Reading mutations in a minibinder against HPr

The target is the phosphocarrier protein HPr.

Target sequence: MTVTTMADGGEIGMQDAMGHALLTNAVGLHARPSVKLTQLAKRFASTVEIAIAADGPWTDAKSPVKIMRVKAAKGETLYVRANGPDAAEAVRALADLVNRKFDEE

Starting binder sequence: SEEERVFAALESFFDQFLEARQEGDYDRAKRLHRRFMRLLNAYDGEVSDYIKMIARYMKEVAREIEEMEAEAGGESQ

A model of the two together, with the target as the first chain:
């Protein structure tokens, strides 16, 4: 699990953060994992996005429908980025959820 | 288009279903699943794979809710 905090995006406590985690659960980012990821992302004030490549395209992690369209597979790396007051915490939490196989295995 | 309007409505029902489930409002979640299925079944066009995935998920969750309620009631009819 790797989390990188980058330069603030503004003047008031905003931070950029980025991380990634390998999808090792059998179904990857299917319906139940996607809902769990979305519900976790919504707990953070920051914007949170995911991708299956380091340069995108980036998908809103707070939209369960959009996340389900990604359908990232076992063996793919899920990239996570966030911007906001709790961005580092958000990235860490999502990467950790992936590393725990969405608590489903 | 009709497809866009129908899928937007289906997505809205799913979003509300997730909110209701998270709040423990299982009656509302079950009603939202029924509304979702009515609209989906009335739609004559081709249904995208992600909509089918959503429908299957909602059906599974609705069944789990009903099983939980039946065990709490202690009876089978």

Every structure and binding outcome here is a computer prediction, not a measurement.

1. Problem: Binder D15, in helix 1, grazes target P64, while binder M53, in helix 3, rests against target H30, A31 and M68. If we introduce D15L and M53N, should we expect improvement? Solution: No, expect a steep decline. The binder cannot be placed reliably, and neither mutation can be blamed alone. The starting design remains the parent sequence.

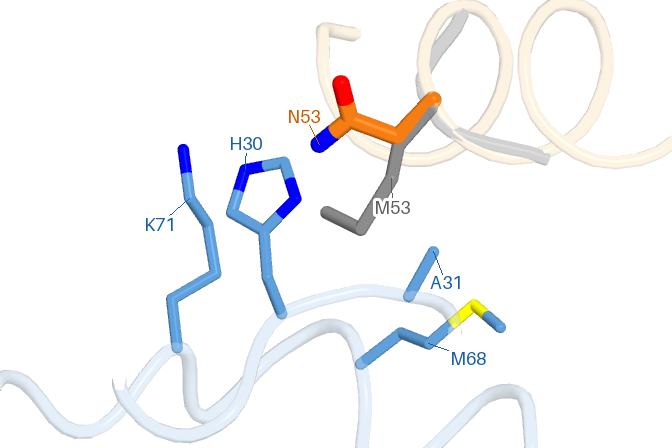
M53N overlaid on the parent pose, with the old side chain gray, the new one orange, and target H30, A31, M68 and K71 blue. Here and below, any dashes link polar atoms that lie close in one sampled model; some don't hold up in repeat predictions, and the text doesn't count them.

2. Problem: Binder L18, in helix 1, contacts target V35 and P64; binder Y57, in helix 3, covers target A31, R32 and V35. If L18G and Y57W were the only differences, would binding remain the same? Solution: No, it is predicted to decrease sharply. No dependable complex emerges. Glycine removes a nonpolar side chain and tryptophan adds bulk, so either could disturb the fit.

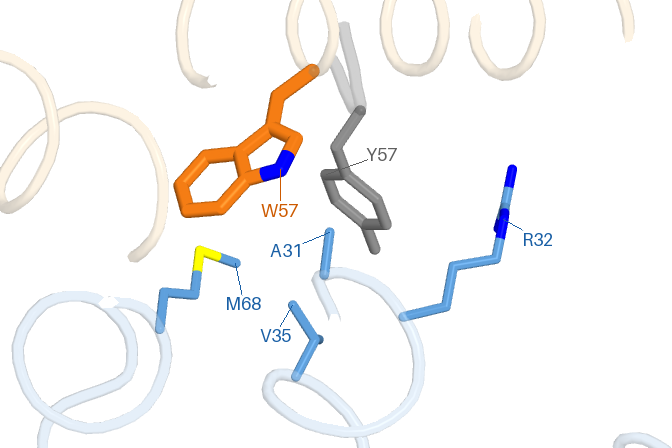
Y57W overlaid on the parent pose, beside target A31, R32, V35 and M68.

3. Problem: Binder E2, in helix 1, has no lasting target contact; binder Y50, in helix 3, lies against target R69 and hydrogen-bonds to it. Is the E2A, Y50D design likely to gain or lose affinity? Solution: It is predicted to lose affinity. Its placement is uncertain, but Y50D is the likelier cause, since it alters a contacting residue.

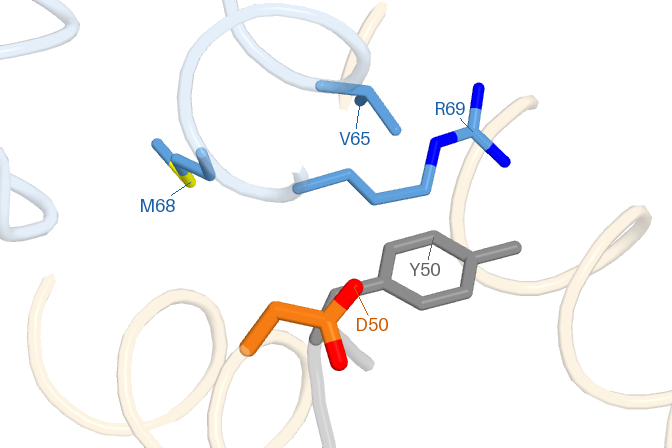
Y50D beside target V65, M68 and R69.

4. Problem: Binder M53 and Y57 together cover target H30, A31, R32, V35 and M68. Judge M53H with Y57E: does binding drop? Solution: Yes, predicted binding drops heavily. The new contacts are unresolved. Two more polar side chains may cover this patch poorly, though their effects cannot be separated.

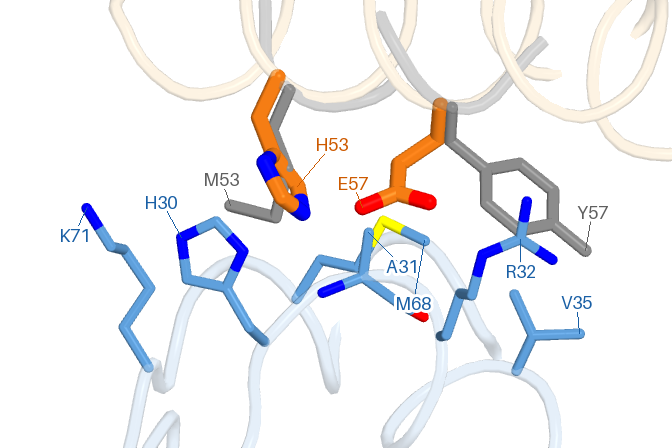
Y57E and M53H overlaid on the parent pose, near target H30, A31, R32, V35 and M68.

5. Problem: Binder V61, in helix 3, just reaches target R32. If we introduce V61E, should the binder improve? Solution: No, expect no meaningful change. The glutamate forms a salt bridge with R32, perhaps a redundant one, because binder E60 and E64 already pair with that arginine. The mutation is not kept.

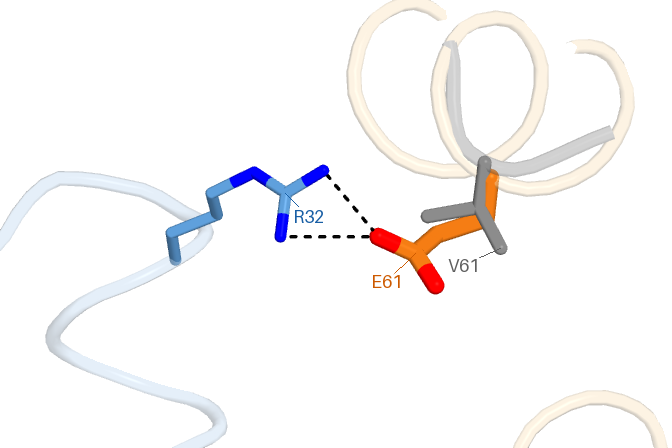
V61E beside target R32.

6. Problem: Return to binder Y50 and its packing and hydrogen bond with target R69. If Y50D were the only difference, would binding remain the same? Solution: No, it is predicted to decrease, even without E2A. No reliable pose shows why, but a short, negative aspartate apparently cannot replace the ring's broad surface, even near an arginine.

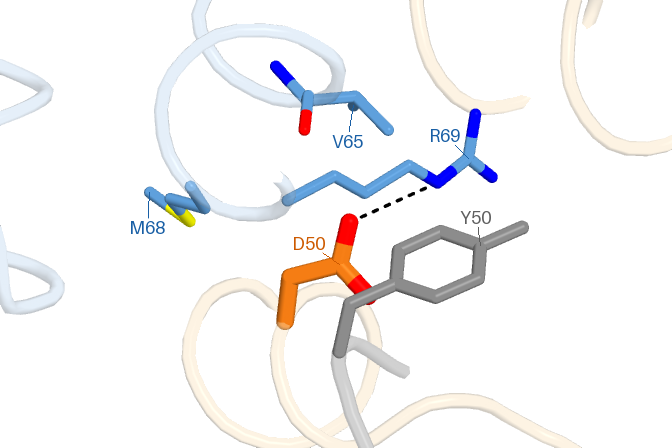
Y50D with target V65, M68 and R69.

7. Problem: Binder I54, in helix 3, sits against target M68. Is I54Y likely to gain or lose affinity? Solution: A large loss is predicted. The binder has no well-defined placement; plausibly, the space beside M68 suits a compact aliphatic side chain and cannot hold tyrosine.

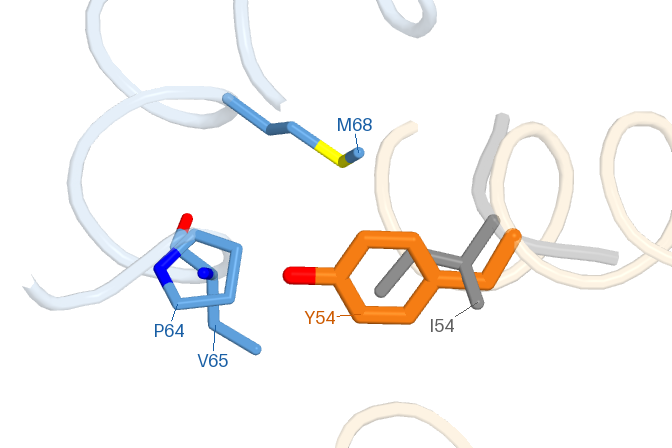
I54Y overlaid on the parent pose, near target P64, V65 and M68.

8. Problem: Binder D15 only brushes target P64, and binder S48, in a loop, makes no persistent target contact. Judge D15L with S48P: does binding drop? Solution: No, predicted binding climbs greatly, and this design becomes the parent sequence. L15 settles against P64, a nonpolar ring that should suit leucine better than aspartate. P48 still lacks steady contact but may stiffen the loop leading into helix 3. Neither mutation earns the credit alone.

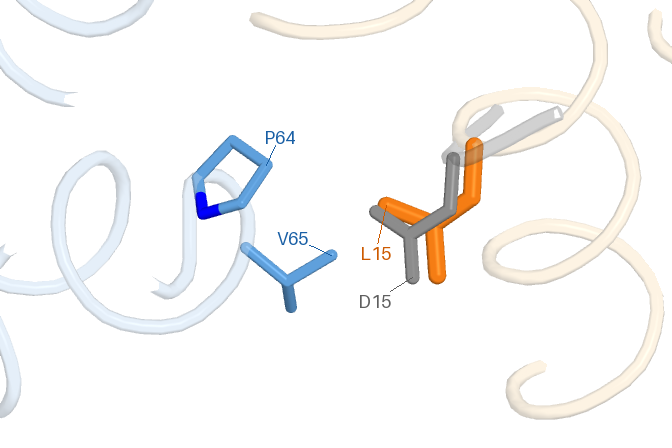
D15L beside target P64 and V65.

9. Problem: Binder M53 now touches target K71 as well as H30, A31 and M68; binder E64, in helix 3, forms a salt bridge with target R32. Should we expect improvement from M53W and E64Y? Solution: No, expect a severe decline. The bound arrangement is unclear. Tryptophan may crowd its neighbours, while tyrosine gives up the charge that pairs with R32.

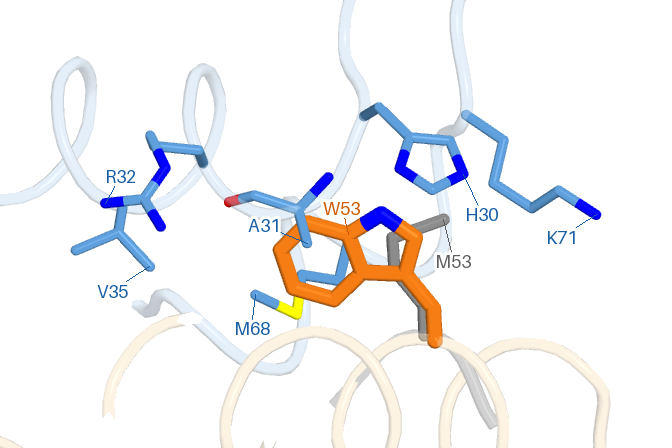
M53W overlaid on the parent pose, near target H30, A31, M68 and K71.

10. Problem: Binder F14, in helix 1, presses against target P64, V65 and M68, and binder Y57 against target A31, R32 and V35. With only F14L and Y57W changed, would binding remain the same? Solution: No, it is predicted to fall substantially. No trustworthy pose results. Shrinking one aromatic residue, enlarging the other, or both could spoil the packing.

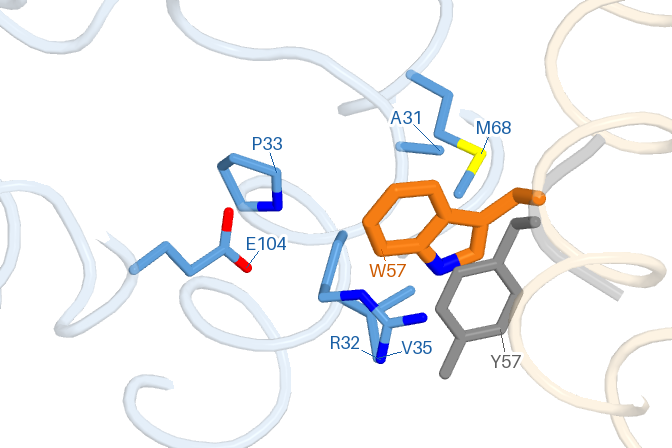
Y57W overlaid on the parent pose, near target A31, R32, P33, V35 and M68.

11. Problem: Consider binder F14 alone, over target P64, V65 and M68. Is F14V likely to gain or lose affinity? Solution: It is expected to lose a great deal. Its contacts cannot be assigned, but valine, although hydrophobic, is probably too short to span this patch.

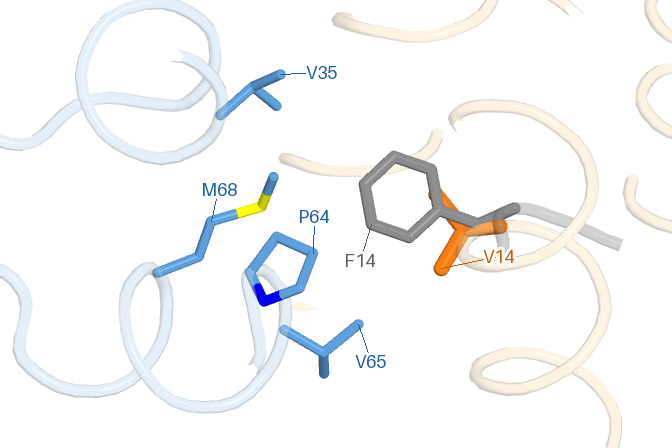
F14V beside target V35, P64, V65 and M68.

12. Problem: Binder Y57 lies across target A31, R32 and V35, while binder E64 pairs with R32. Judge Y57R with E64D: does binding drop? Solution: Yes, computed binding drops steeply. The docking is uncertain. The new arginine could repel target R32, and aspartate, though still negative, has less reach than glutamate.

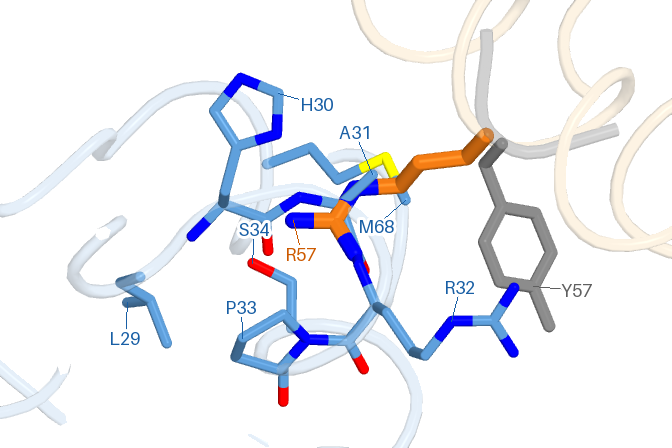
Y57R overlaid on the parent pose, near target H30, A31, R32 and M68.

13. Problem: Take binder Y57 by itself, on target A31, R32 and V35. If we introduce Y57W, should the binder improve? Solution: No, expect a major decline. Again no convincing complex forms, suggesting that the site needs tyrosine's particular size or shape. This mutation could account for designs 2 and 10, leaving the effects of L18G and F14L unknown.

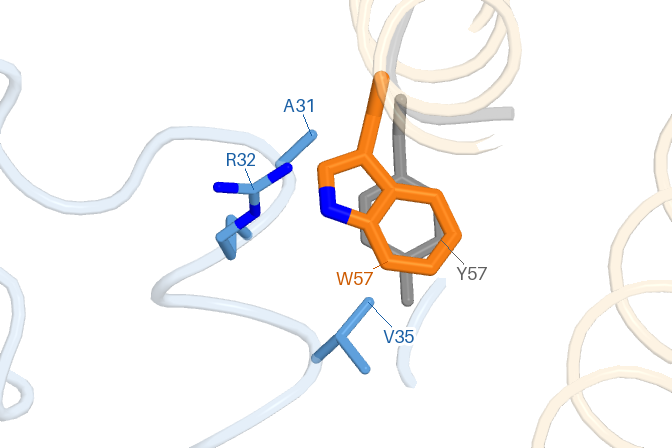
Y57W beside target A31, R32 and V35.

14. Problem: Binder M53 contacts target H30, A31, M68 and K71. If M53N were the only difference from the parent sequence, would binding remain the same? Solution: No, it is predicted to increase, and M53N joins the parent sequence. N53 only skims H30, A31 and M68, while binder Y50 gains contact with M68; perhaps the smaller side chain lets helix 3 settle differently. Design 1 differs from this one only in lacking S48P, so that proline appears important here despite making no steady target contact.

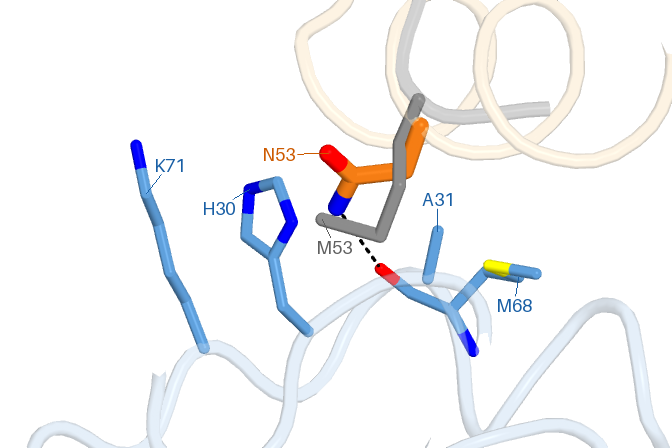
M53N beside target H30, A31, M68 and K71.

15. Problem: Binder E64 still holds its salt bridge to target R32. Is E64G likely to gain or lose affinity? Solution: A heavy loss is predicted. Glycine keeps no regular contact with the target. The missing charge pair is the likely cause, consistent with designs 9 and 12, though glycine may also loosen the helix.

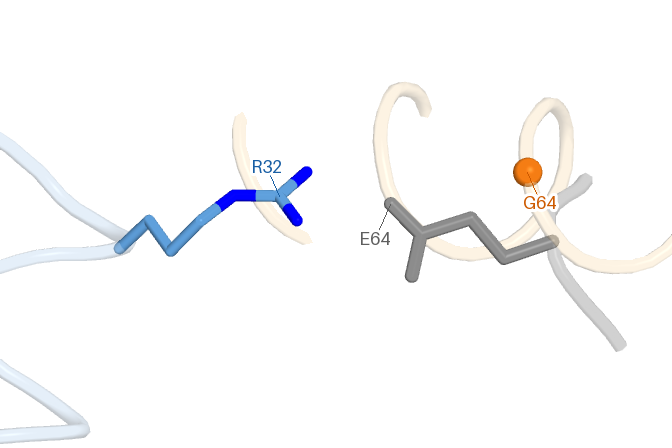
E64G beside target R32.

16. Problem: In helix 3, binder D49 forms a salt bridge with target K71, and binder R56 leans on and hydrogen-bonds to target H30. Judge D49Y with R56Y: does binding drop? Solution: No, predicted binding climbs strongly, and both mutations are kept. Y49 lies against target R69 and K71, and Y56 against target H30 and A31. Binder N53 gains packing with target M68 and a hydrogen bond to the A31 backbone, while binder Y50 loses its hydrogen bond to R69. Broad ring contacts may outweigh the lost polar ones, but neither tyrosine is tested alone.

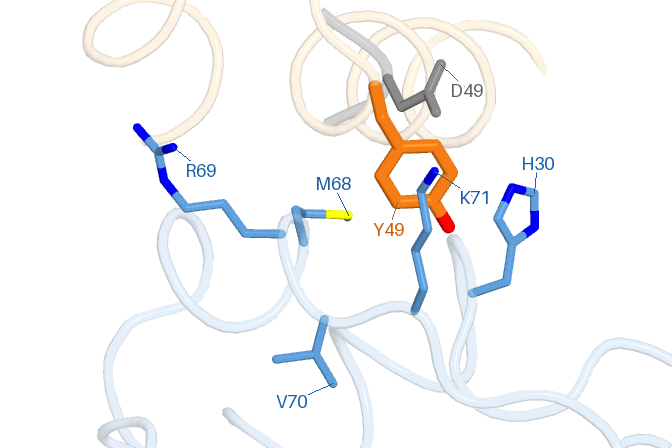
D49Y beside target H30, M68, R69, V70 and K71.

Design 16 is the best overall. It carries D15L, S48P, D49Y, M53N and R56Y, and is predicted to bind far better than the start, with a confidently modelled interface.

Final binder sequence: SEEERVFAALESFFLQFLEARQEGDYDRAKRLHRRFMRLLNAYDGEVPYYIKNIAYYMKEVAREIEEMEAEAGGESQ

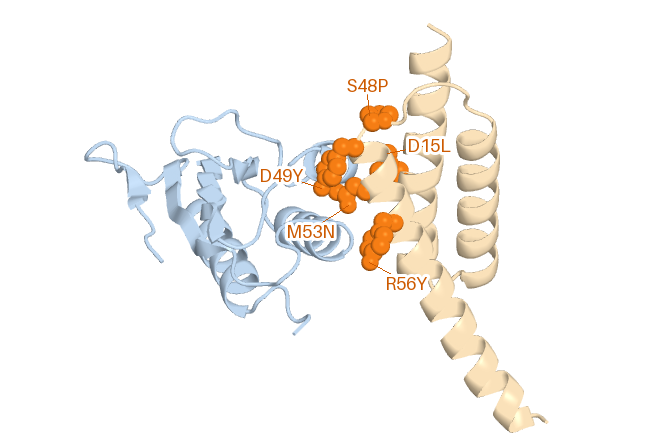
The final complex, with the target pale blue, the binder pale orange, and side chains that differ from the start as orange spheres.

What, then, does HPr want from a binder? The predictions favor closely fitted nonpolar cover for target P64, V65 and M68: a phenylalanine ring at binder position 14, leucines at 15 and 18, and a compact isoleucine at 54. Around target R32, they favor tyrosine at binder position 57 and a salt-bridging glutamate at 64.

They also favor binder tyrosines at 49 and 50 against target R69, and at 56 against target H30 and A31. At binder position 53, asparagine is preferred when proline occupies 48; in the final model it hydrogen-bonds to target H30 and to the backbones of A31 and M68.

On the binder, the predictions argue against valine at 14, aspartate at 50, bulkier residues at 54 or 57, and removing the acid at 64. Histidine and tryptophan at 53 remain suspect, having appeared only alongside other mutations, and an extra acid at 61 offers no predicted benefit.